# Shaping a minibinder against a Rap1a immunity protein domain

Target sequence: MRRKGLLKWTLAALLISSAHSAKALNATRCVFLAKAYEFHLQDPATLSQSQAFDAAFFLGYVAGFVGAERSFTLPRESTLADWADIVGRFAKTHPELHDRSRAECVFKALTEAFQQA

Starting binder sequence: NPERTVELVLDELQKIYLKAAGKDKKLRKKINKTFDKAYDFFDDFFDEIEKLGDDLDEEEEALITRIAMGAINALIGTVFSELRKAREDNNQ

Predicted starting complex, target first:
């Protein structure tokens, strides 16, 4: 284990997470998913650093939600990219839901895509 | 499980940035090296978390995930700067 390297990265991560959390207050809403998905689709070289953070946070949120939620059956061989597309397209095509929580939108999107009946 | 979440995110981001780098072998090598360092960092990070025990509550897991995502975003910022520099050099 490289104990000294871990401490440096942990301190850097805490500082960045605090700043990102403050700027991401609107990220609790479904509209965040639609906007971040658009950044995710773009060439990353064209994004601002804030836009790149939002796209990465979106991927992490979807991955974390899928890891915690077990009420639906995922297709064999599905990937984070597949889940992100489902969630992002759902948020883009349902602007009436944009003021709802992003957790509700992720759940609705994945339930619609993977529910059998 | 925060460790699996980080692995999925790093794998997908690495694919995205390699696609953006295209055929630039020097940039692709730098991207791969940067992500190798990120994987090593998180290996060490989750090894330290494991020493805290197996029974982390939901608040503790959420904090760890937020810290990990912040670290990922910092590393993405590094790679992002290199992609922009390469694009500017190619457009001269």
């Amino acid at each position: 284990m490289r104990r000294k390297g871990l401490l440096k990265w942990t301190l850097a991560a805490l500082l960045i997470s605090s700043a990102h959390s403050a700027k991401a207050l609107n990220a609790t809403r479904c509209v965040f998913l639609a906007k971040a998905y658009e950044f995710h689709l773009q060439d990353p070289a064209t994004l601002s650093q804030s836009q790149a953070f939002d796209a990465a946070f979106f991927l992490g949120y979807v991955a974390g939600f899928v890891g915690a939620e077990r009420s639906f059956t995922l297709p064999r061989e599905s990937t984070l990219a597949d889940w992100a597309d489902i969630v992002g397209r759902f948020a883009k095509t349902h602007p009436e839901l944009h003021d709802r929580s992003r957790a509700e939108c992720v759940f609705k999107a994945l339930t619609e895509a993977f529910q059998q009946a | 499980n925060p460790e699996r979440t980080v692995e999925l995110v790093l794998d997908e981001l690495q694919k995205i940035y390699l696609k953006a780098a295209g055929k630039d072998k020097k940039l692709r090598k730098k991207i791969n090296k940067t992500f190798d360092k990120a994987y090593d960092f998180f290996d060490d990070f989750f090894d330290e978390i494991e020493k805290l025990g197996d029974d982390l509550d939901e608040e503790e897991e959420a904090l760890i995930t937020r810290i990990a995502m912040g670290a990922i975003n910092a590393l993405i910022g590094t790679v992002f700067s290199e992609l922009r520099k390469a694009r500017e050099d190619n457009n001269q």

The target is a Rap1a immunity protein domain-containing protein from a gammaproteobacterium, and the binder is a helical protein of 92 residues. All structures and binding effects here are predicted from models rather than measured.

The site runs from the target's Asp43 and Pro44, through a short loop at Leu47 and Ser48, onto a largely nonpolar helical face bearing Phe53, Ala56, Leu59 and Ala63. The binder lays its first and third helices across it. Each step modifies the running best, initially the starting binder.

## Step 1: positions 65 and 73

With threonine 65 changed to isoleucine and asparagine 73 to tryptophan, the binder is predicted to outperform the starting design. Both sit in helix 3. Asn73 packed only against the target's Phe53, whereas the broad indole also covers His20, Gln49 and Ser50, and the residue makes a backbone hydrogen bond to Gln49. Position 65 has no steady contact either way.

The pose shifts, bringing the binder's Phe45, Glu48 and Ile67 against the target's Trp9 and taking its Met69 off the target's Gly60. Tryptophan is the likelier contributor, though it is not tested alone. Both substitutions carry forward.

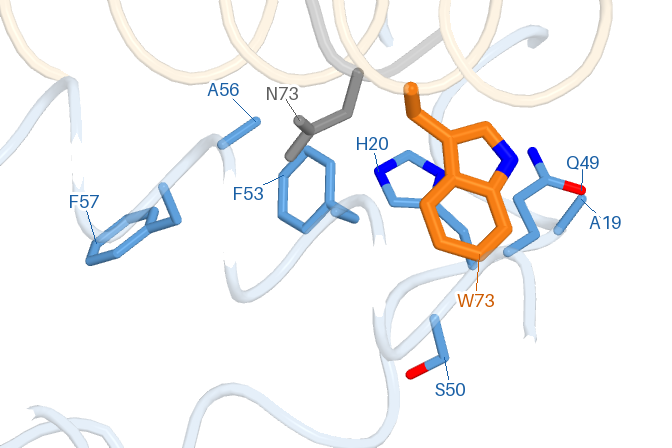
Asparagine 73 to tryptophan near the target's His20, Gln49 and Phe53, with the old side chain gray, the new one orange and target residues blue. Each close-up shows one of several predicted models, with close polar atoms joined by dashes; some don't hold up in repeat predictions, and the text doesn't count them.

## Step 2: positions 60 and 69

Carrying glutamate 60 to threonine and methionine 69 to leucine, the binder is expected to attach more firmly. In helix 3, Glu60 gives up a salt bridge to the target's Arg3 and packing on Leu6, and threonine makes no steady contact. Met69 lay on the target's Phe53 and Phe57, while leucine meets its Ile16, His20 and Phe53, a reasonable setting for an aliphatic side chain. The pose shifts again and the contacts with the target's Trp9 disappear. The two effects cannot be separated, and both substitutions are kept.

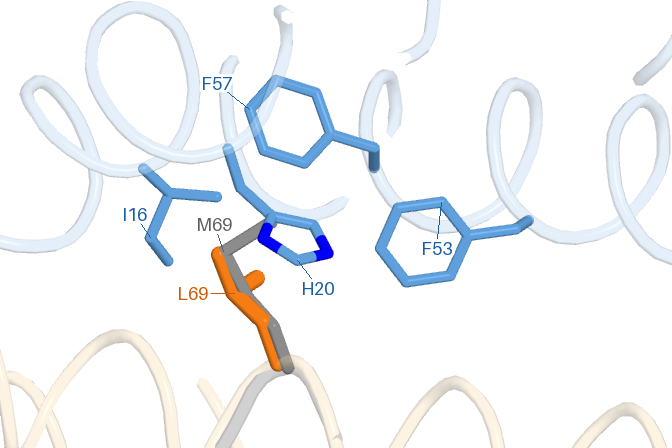
Methionine 69 to leucine beside the target's Ile16, His20, Phe53 and Phe57, with the old binder superposed on the new pose.

## Step 3: position 80

Changing phenylalanine 80 to arginine is predicted to boost affinity greatly. In the running best, this helix 3 ring packed only on the target's Leu47. Arginine hydrogen-bonds to the backbone of Pro44 and Leu47, packs along Ser48 and Gln49, and also hydrogen-bonds to Gln49. The binder's Gly77 gains a backbone hydrogen bond to Gln49, and its Arg84 bonds to the backbone of the target's Ala45.

This stretch of the target appears to offer free carbonyl oxygens, which a guanidinium group can satisfy and a phenyl ring cannot. Arg80 joins the running best.

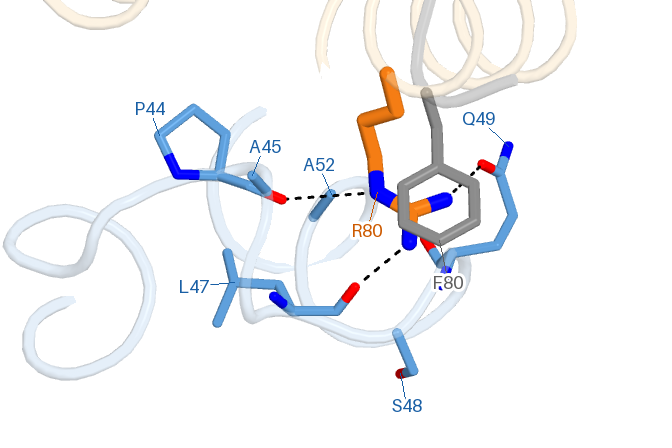
Phenylalanine 80 to arginine beside the target's Pro44, Leu47, Ser48 and Gln49.

## Step 4: positions 12 and 65

The variant with glutamate 12 to lysine and isoleucine 65 to leucine is predicted to bind far worse, and is dropped. It has no reliable modelled pose. Glu12, in helix 1, had packed against the target's Leu59 and Ala81, while Ile65 had no steady contact. Reversing a charge within the interface is the more suspicious change, but Glu12 made no salt bridge, so the cause is uncertain.

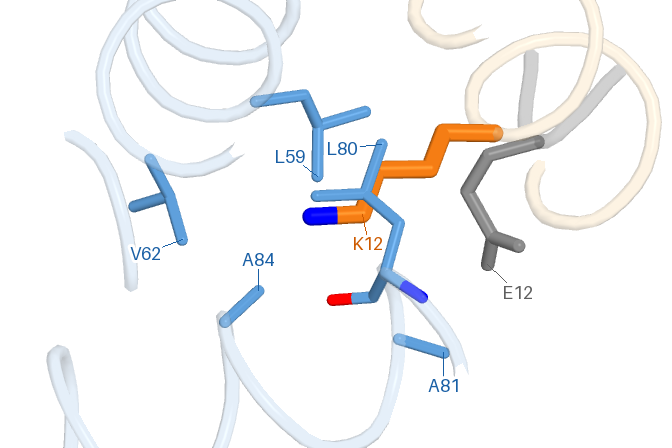
Glutamate 12 to lysine near the target's Leu59 and Ala81, with the variant superposed on the earlier pose.

## Step 5: positions 20 and 69

With alanine 20 changed to phenylalanine and leucine 69 to glutamine, the binder roughly matches the running best in predicted binding. Phe20, in helix 1, extends alanine's contact with the target's Pro44 to Gln42 and Asp43. Gln69 keeps the target's Phe53 but lets go of its Ile16 and Phe57, both of which leucine touches in the running best. The binder's Ile16 also leaves the target's Pro44. Gains and losses may cancel, or neither position may be demanding. Neither substitution is kept.

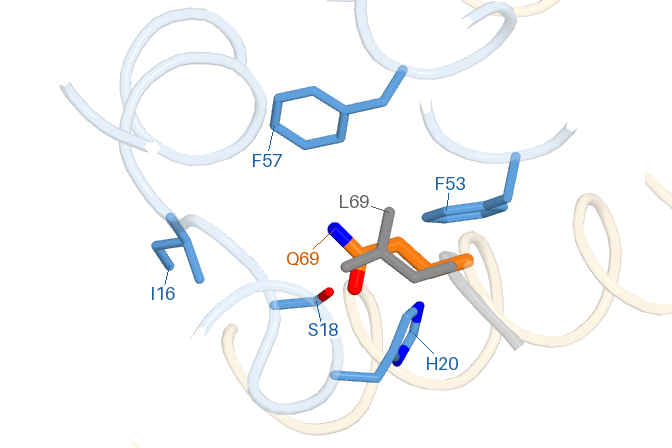
Leucine 69 to glutamine near the target's Ile16, Phe53 and Phe57.

## Step 6: position 1

Carrying asparagine 1 to proline, the binder is expected to attach about as firmly as before. Neither residue holds a steady target contact from this terminal position, where proline has no helix to interrupt. Asn1 stays.

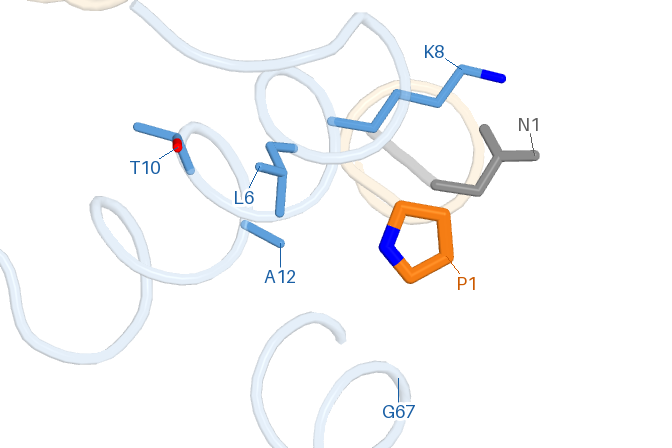
Asparagine 1 to proline, with the target's Leu6, Lys8 and Thr10.

## Step 7: positions 65 and 84

Incorporating isoleucine 65 to threonine and arginine 84 to tyrosine is predicted to reduce affinity. Arg84, in helix 3, packed on the target's Ala45 and hydrogen-bonded to the backbone of Ala45 and Leu47. Tyrosine makes no steady contact, and the pose shifts. Position 65 stays out of contact, so the likelier explanation is that a rigid phenol cannot replace arginine's flexible set of donors. The pair is discarded.

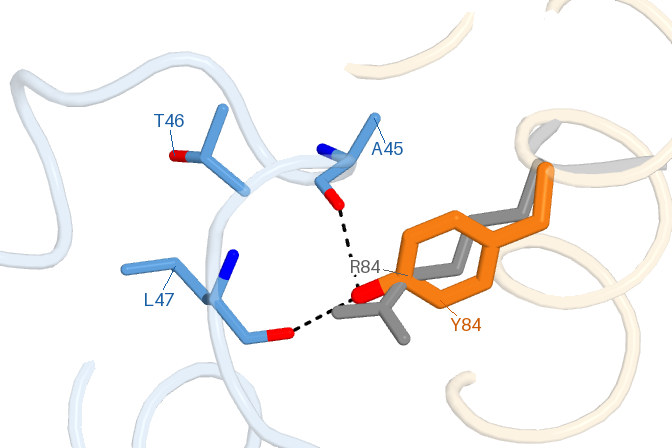
Arginine 84 to tyrosine near the target's Ala45, Thr46 and Leu47, with the old binder superposed on the new pose.

## Step 8: position 2

The proline 2 to leucine variant binds worse, by prediction, and is set aside. Neither residue steadily touches the target from the start of helix 1. Elsewhere, the binder's Thr5 and Leu13 leave the target's Ala63 and Leu59, and its Gly77 loses the bond to Gln49, while its Val9 gains packing on Leu59. The effect seems indirect, and these contacts do not reveal its origin.

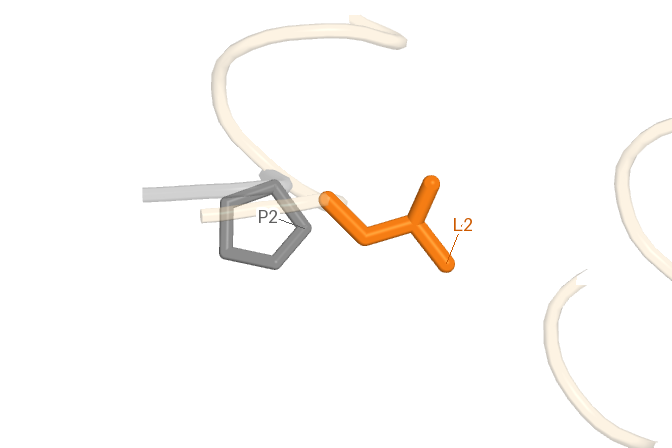
Proline 2 to leucine, with the old binder superposed on the new pose and no target residue close enough to draw.

## Step 9: positions 69 and 77

With leucine 69 changed to methionine and glycine 77 to arginine, the binder is predicted to perform about as well as the running best. Methionine keeps the target's Phe53 and Phe57 and trades its Ile16 for Leu14, so it seems to serve much as leucine does. Further along helix 3, Arg77 only grazes the target's Gln49, where glycine made a backbone hydrogen bond, and the binder's Arg80 stops packing on Gln49. The running best stands.

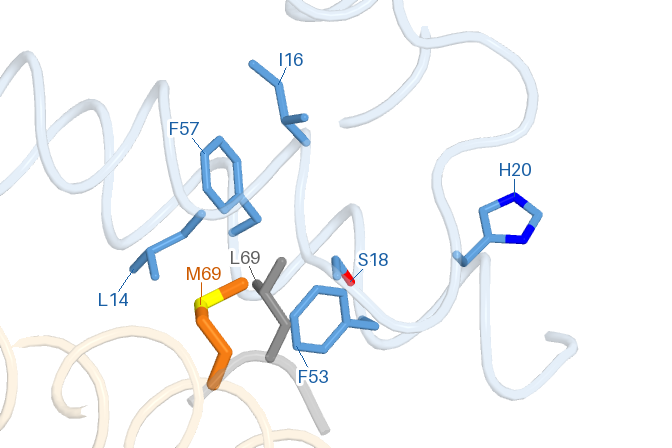
Leucine 69 to methionine near the target's Leu14, Ile16, Phe53 and Phe57.

## Step 10: positions 55 and 65

Carrying aspartate 55 to glutamate and isoleucine 65 to threonine, the binder should attach with about equal firmness, according to the model. Neither the loop position 55 nor position 65 has a steady target contact, before or after, though the binder's Leu13 slips off the target's Leu59. Tolerance of Thr65 here points further toward Tyr84 as the problem in step 7, and Trp73 as the benefit in step 1. Neither substitution is retained.

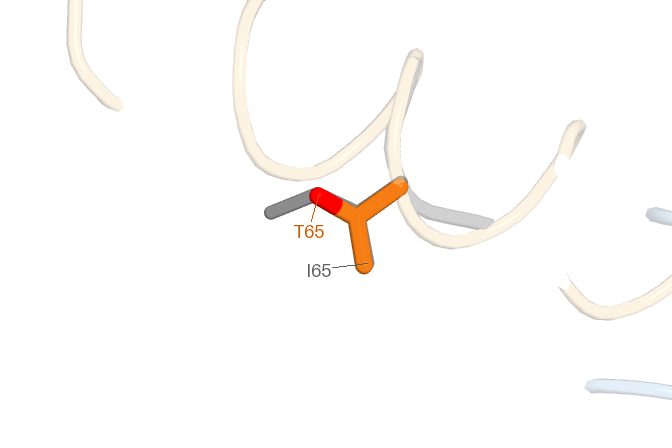
Isoleucine 65 to threonine, with the old binder superposed on the new pose and no target residue within drawing range.

## Step 11: position 9

Changing valine 9 to isoleucine is predicted to lower affinity, so valine stays. From helix 1, valine lightly brushes the target's Ala56, Leu59, Gly60 and Leu80. Isoleucine packs on Gly60, and the binder's Leu13 loses the target's Leu59. The extra carbon may prop the helices apart where glycine allows a close approach. The Leu13 loss alone is a poor explanation, since step 10 tolerates it.

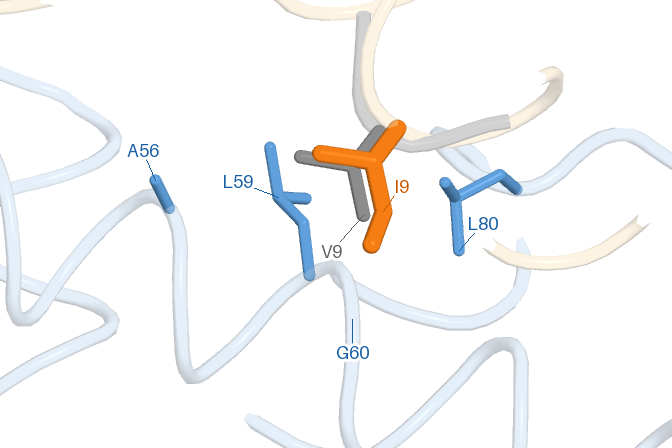
Valine 9 to isoleucine facing the target's Ala56, Leu59, Gly60 and Leu80.

## Step 12: position 83

The leucine 83 to arginine variant is computed to bind far worse, and is rejected. Leu83, in helix 3, packed on the target's Pro44 and Ala45, and with arginine the model finds no convincing placement for the binder. This small nonpolar patch probably suits leucine better than a charge, especially one crowded among the binder's Arg80, Arg84 and Arg87.

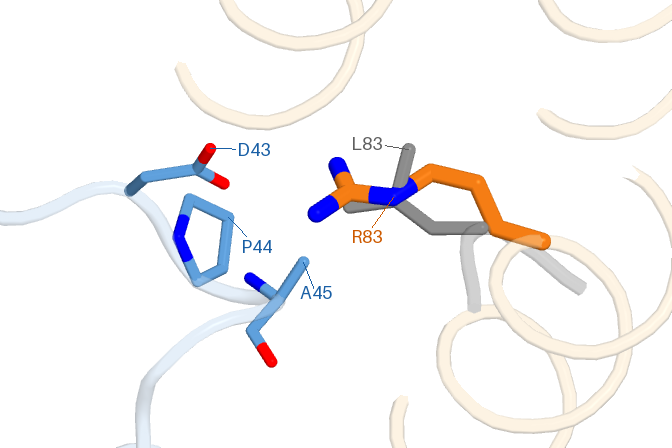
Leucine 83 to arginine near the target's Asp43, Pro44 and Ala45, with the variant superposed on the earlier pose.

## Step 13: position 20

With alanine 20 changed to methionine, the binder is predicted to be about level with the running best. Methionine keeps the target's Pro44 and reaches Asp43. The binder's Arg80 gains packing on Pro44, but its Leu83 and Arg87 lose packing on Pro44 and Ala45, respectively. As in step 5, extra bulk here seems to redistribute contacts without net benefit. Ala20 remains.

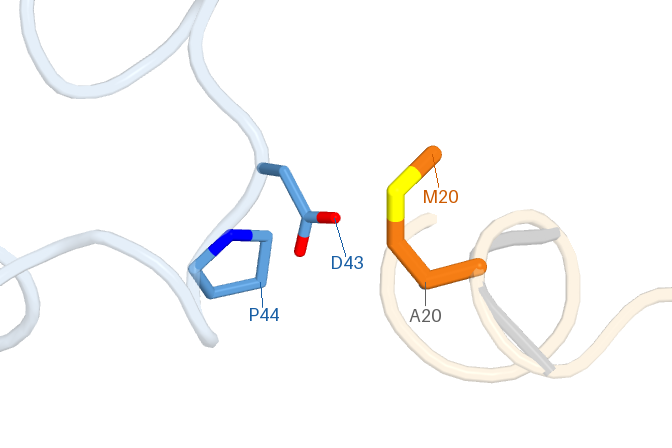
Alanine 20 to methionine beside the target's Asp43 and Pro44, with the old binder superposed on the new pose.

## Step 14: positions 12 and 84

Carrying glutamate 12 to tyrosine and arginine 84 to tyrosine, the binder is expected to attach far less firmly. No dependable pose emerges, and the pair is dropped. It removes both Arg84's hydrogen bonds to the target backbone and Glu12's fit against the target's Leu59 and Ala81. The setback exceeds that of step 7, which also had Tyr84, suggesting that Tyr12 adds harm. Neither lysine nor tyrosine is tested alone, but both may be too large for this spot.

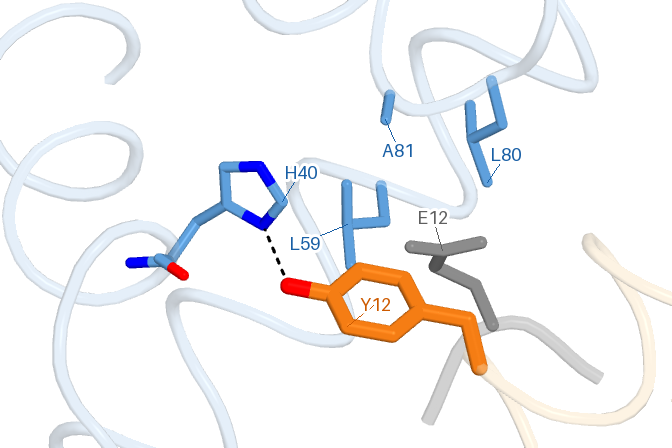
Glutamate 12 to tyrosine near the target's His40, Leu59, Leu80 and Ala81.

## Step 15: position 8

Incorporating leucine 8 to tyrosine is predicted to weaken binding. Leucine, in helix 1, packed on the target's Ala63, whereas tyrosine only skims Ala63 and Leu80, and the binder's Leu13 leaves Leu59. The flat ring presumably fits this surface less well. The binder's Asp40 gains a salt bridge to the target's Arg2, and its Phe41 meets the target's Leu6 and Trp9, apparently without compensating. Leu8 is retained.

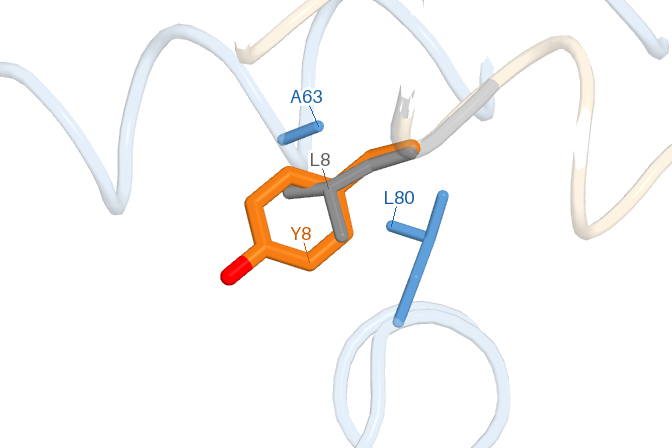
Leucine 8 to tyrosine near the target's Ala63 and Leu80, with the old binder superposed on the new pose.

## Step 16: positions 20 and 72

The variant with alanine 20 to leucine and isoleucine 72 to glutamate is predicted to bind far worse. It has no trustworthy pose and is discarded. Ala20 had rested on the target's Pro44, and Ile72, in helix 3, on its Phe53. Since position 20 tolerates methionine and phenylalanine, the likelier cause is a carboxylate set against an aromatic ring, where shedding its water would be costly.

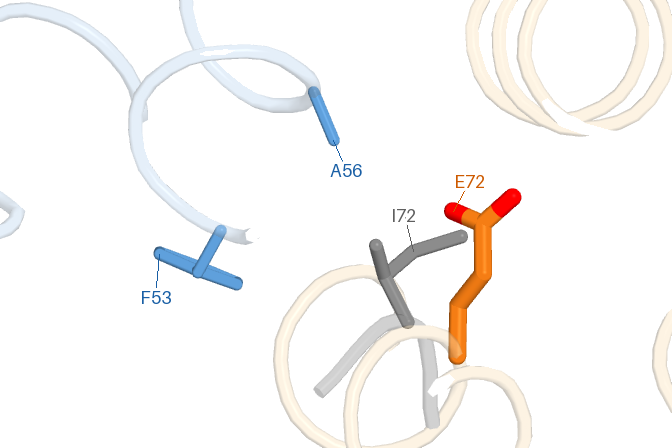
Isoleucine 72 to glutamate near the target's Phe53 and Ala56, with the variant superposed on the earlier pose.

## Step 17: position 87

With arginine 87 changed to glutamate, the binder falls far short of the running best in predicted binding. Arg87, late in helix 3, formed a salt bridge with the target's Asp43 and packed on Ala45. The variant cannot be placed with confidence, plausibly because an attraction to Asp43 becomes a repulsion. Arginine stays.

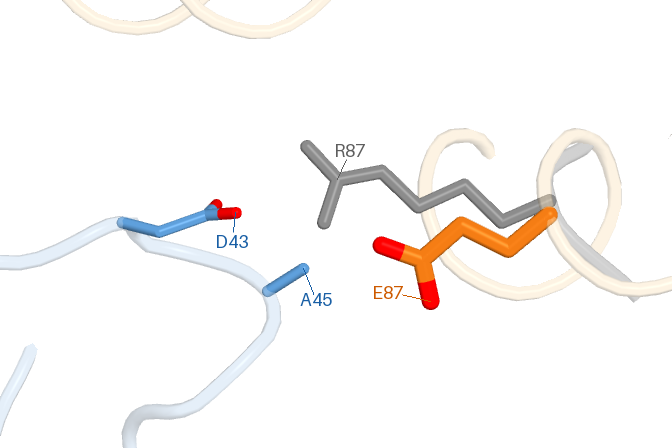
Arginine 87 to glutamate near the target's Asp43 and Ala45, with the variant superposed on the earlier pose.

## Step 18: positions 2 and 61

Carrying proline 2 to isoleucine and glutamate 61 to leucine, the binder is expected to attach about as firmly, and neither is adopted. These positions, in helices 1 and 3, make no steady target contact before or after. The binder's Val9 replaces its Leu13 on the target's Leu59, and its Phe41 and Trp73 pick up the target's Trp9 and Ile16. The contacts do not explain why this pair is tolerated when Leu2 is not.

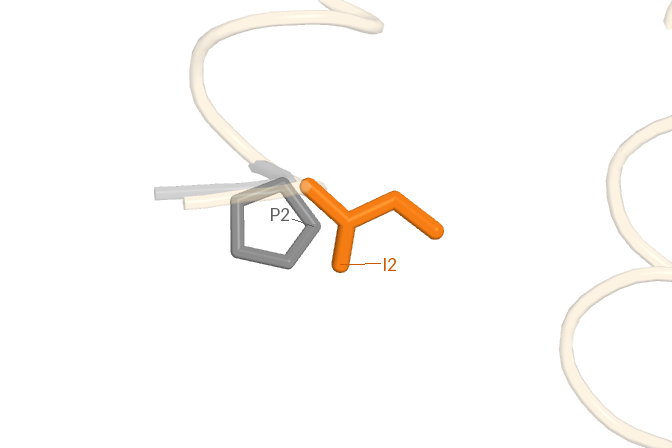
Proline 2 to isoleucine, with the old binder superposed on the new pose and no target residue near enough to draw.

## What this target wants from a binder

The best design is the one reached in step 3, carrying Thr60, Ile65, Leu69, Trp73 and Arg80. It has a confidently modelled interface and is predicted to bind far better than the starting binder.

Final binder sequence: NPERTVELVLDELQKIYLKAAGKDKKLRKKINKTFDKAYDFFDDFFDEIEKLGDDLDEETEALIIRIALGAIWALIGTVRSELRKAREDNNQ

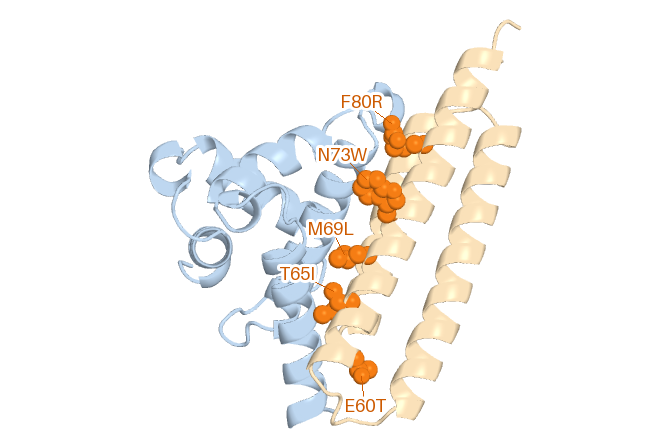
The final complex, with the target pale blue, the binder pale orange and side chains that differ from the start as orange spheres.

Around the target's Asp43 to Gln49, the predictions favor arginines on helix 3: Arg80 and Arg84 to donate hydrogen bonds to the backbone, and Arg87 to pair with Asp43. Among them, position 83 does better as leucine, covering the target's Pro44 and Ala45. Around the target's Phe53, they favor hydrophobic packing from the binder's Ile72, Trp73 and Ile76, with more latitude at position 69.

Helix 1 seems best left with its existing fit: Leu8 on the target's Ala63, a compact Val9, and Glu12 against the target's Leu59 and Ala81. Enlarging position 20 brings no predicted gain, and extra contacts with the target's N-terminal segment are no dependable guide to improvement.

The models argue against aromatic rings at binder positions 8 and 80, isoleucine at 9, leucine at 2, arginine at 83 and glutamate at 87. On the weaker evidence of paired substitutions, they also disfavor tyrosine at 84, glutamate at 72, and lysine or tyrosine at 12.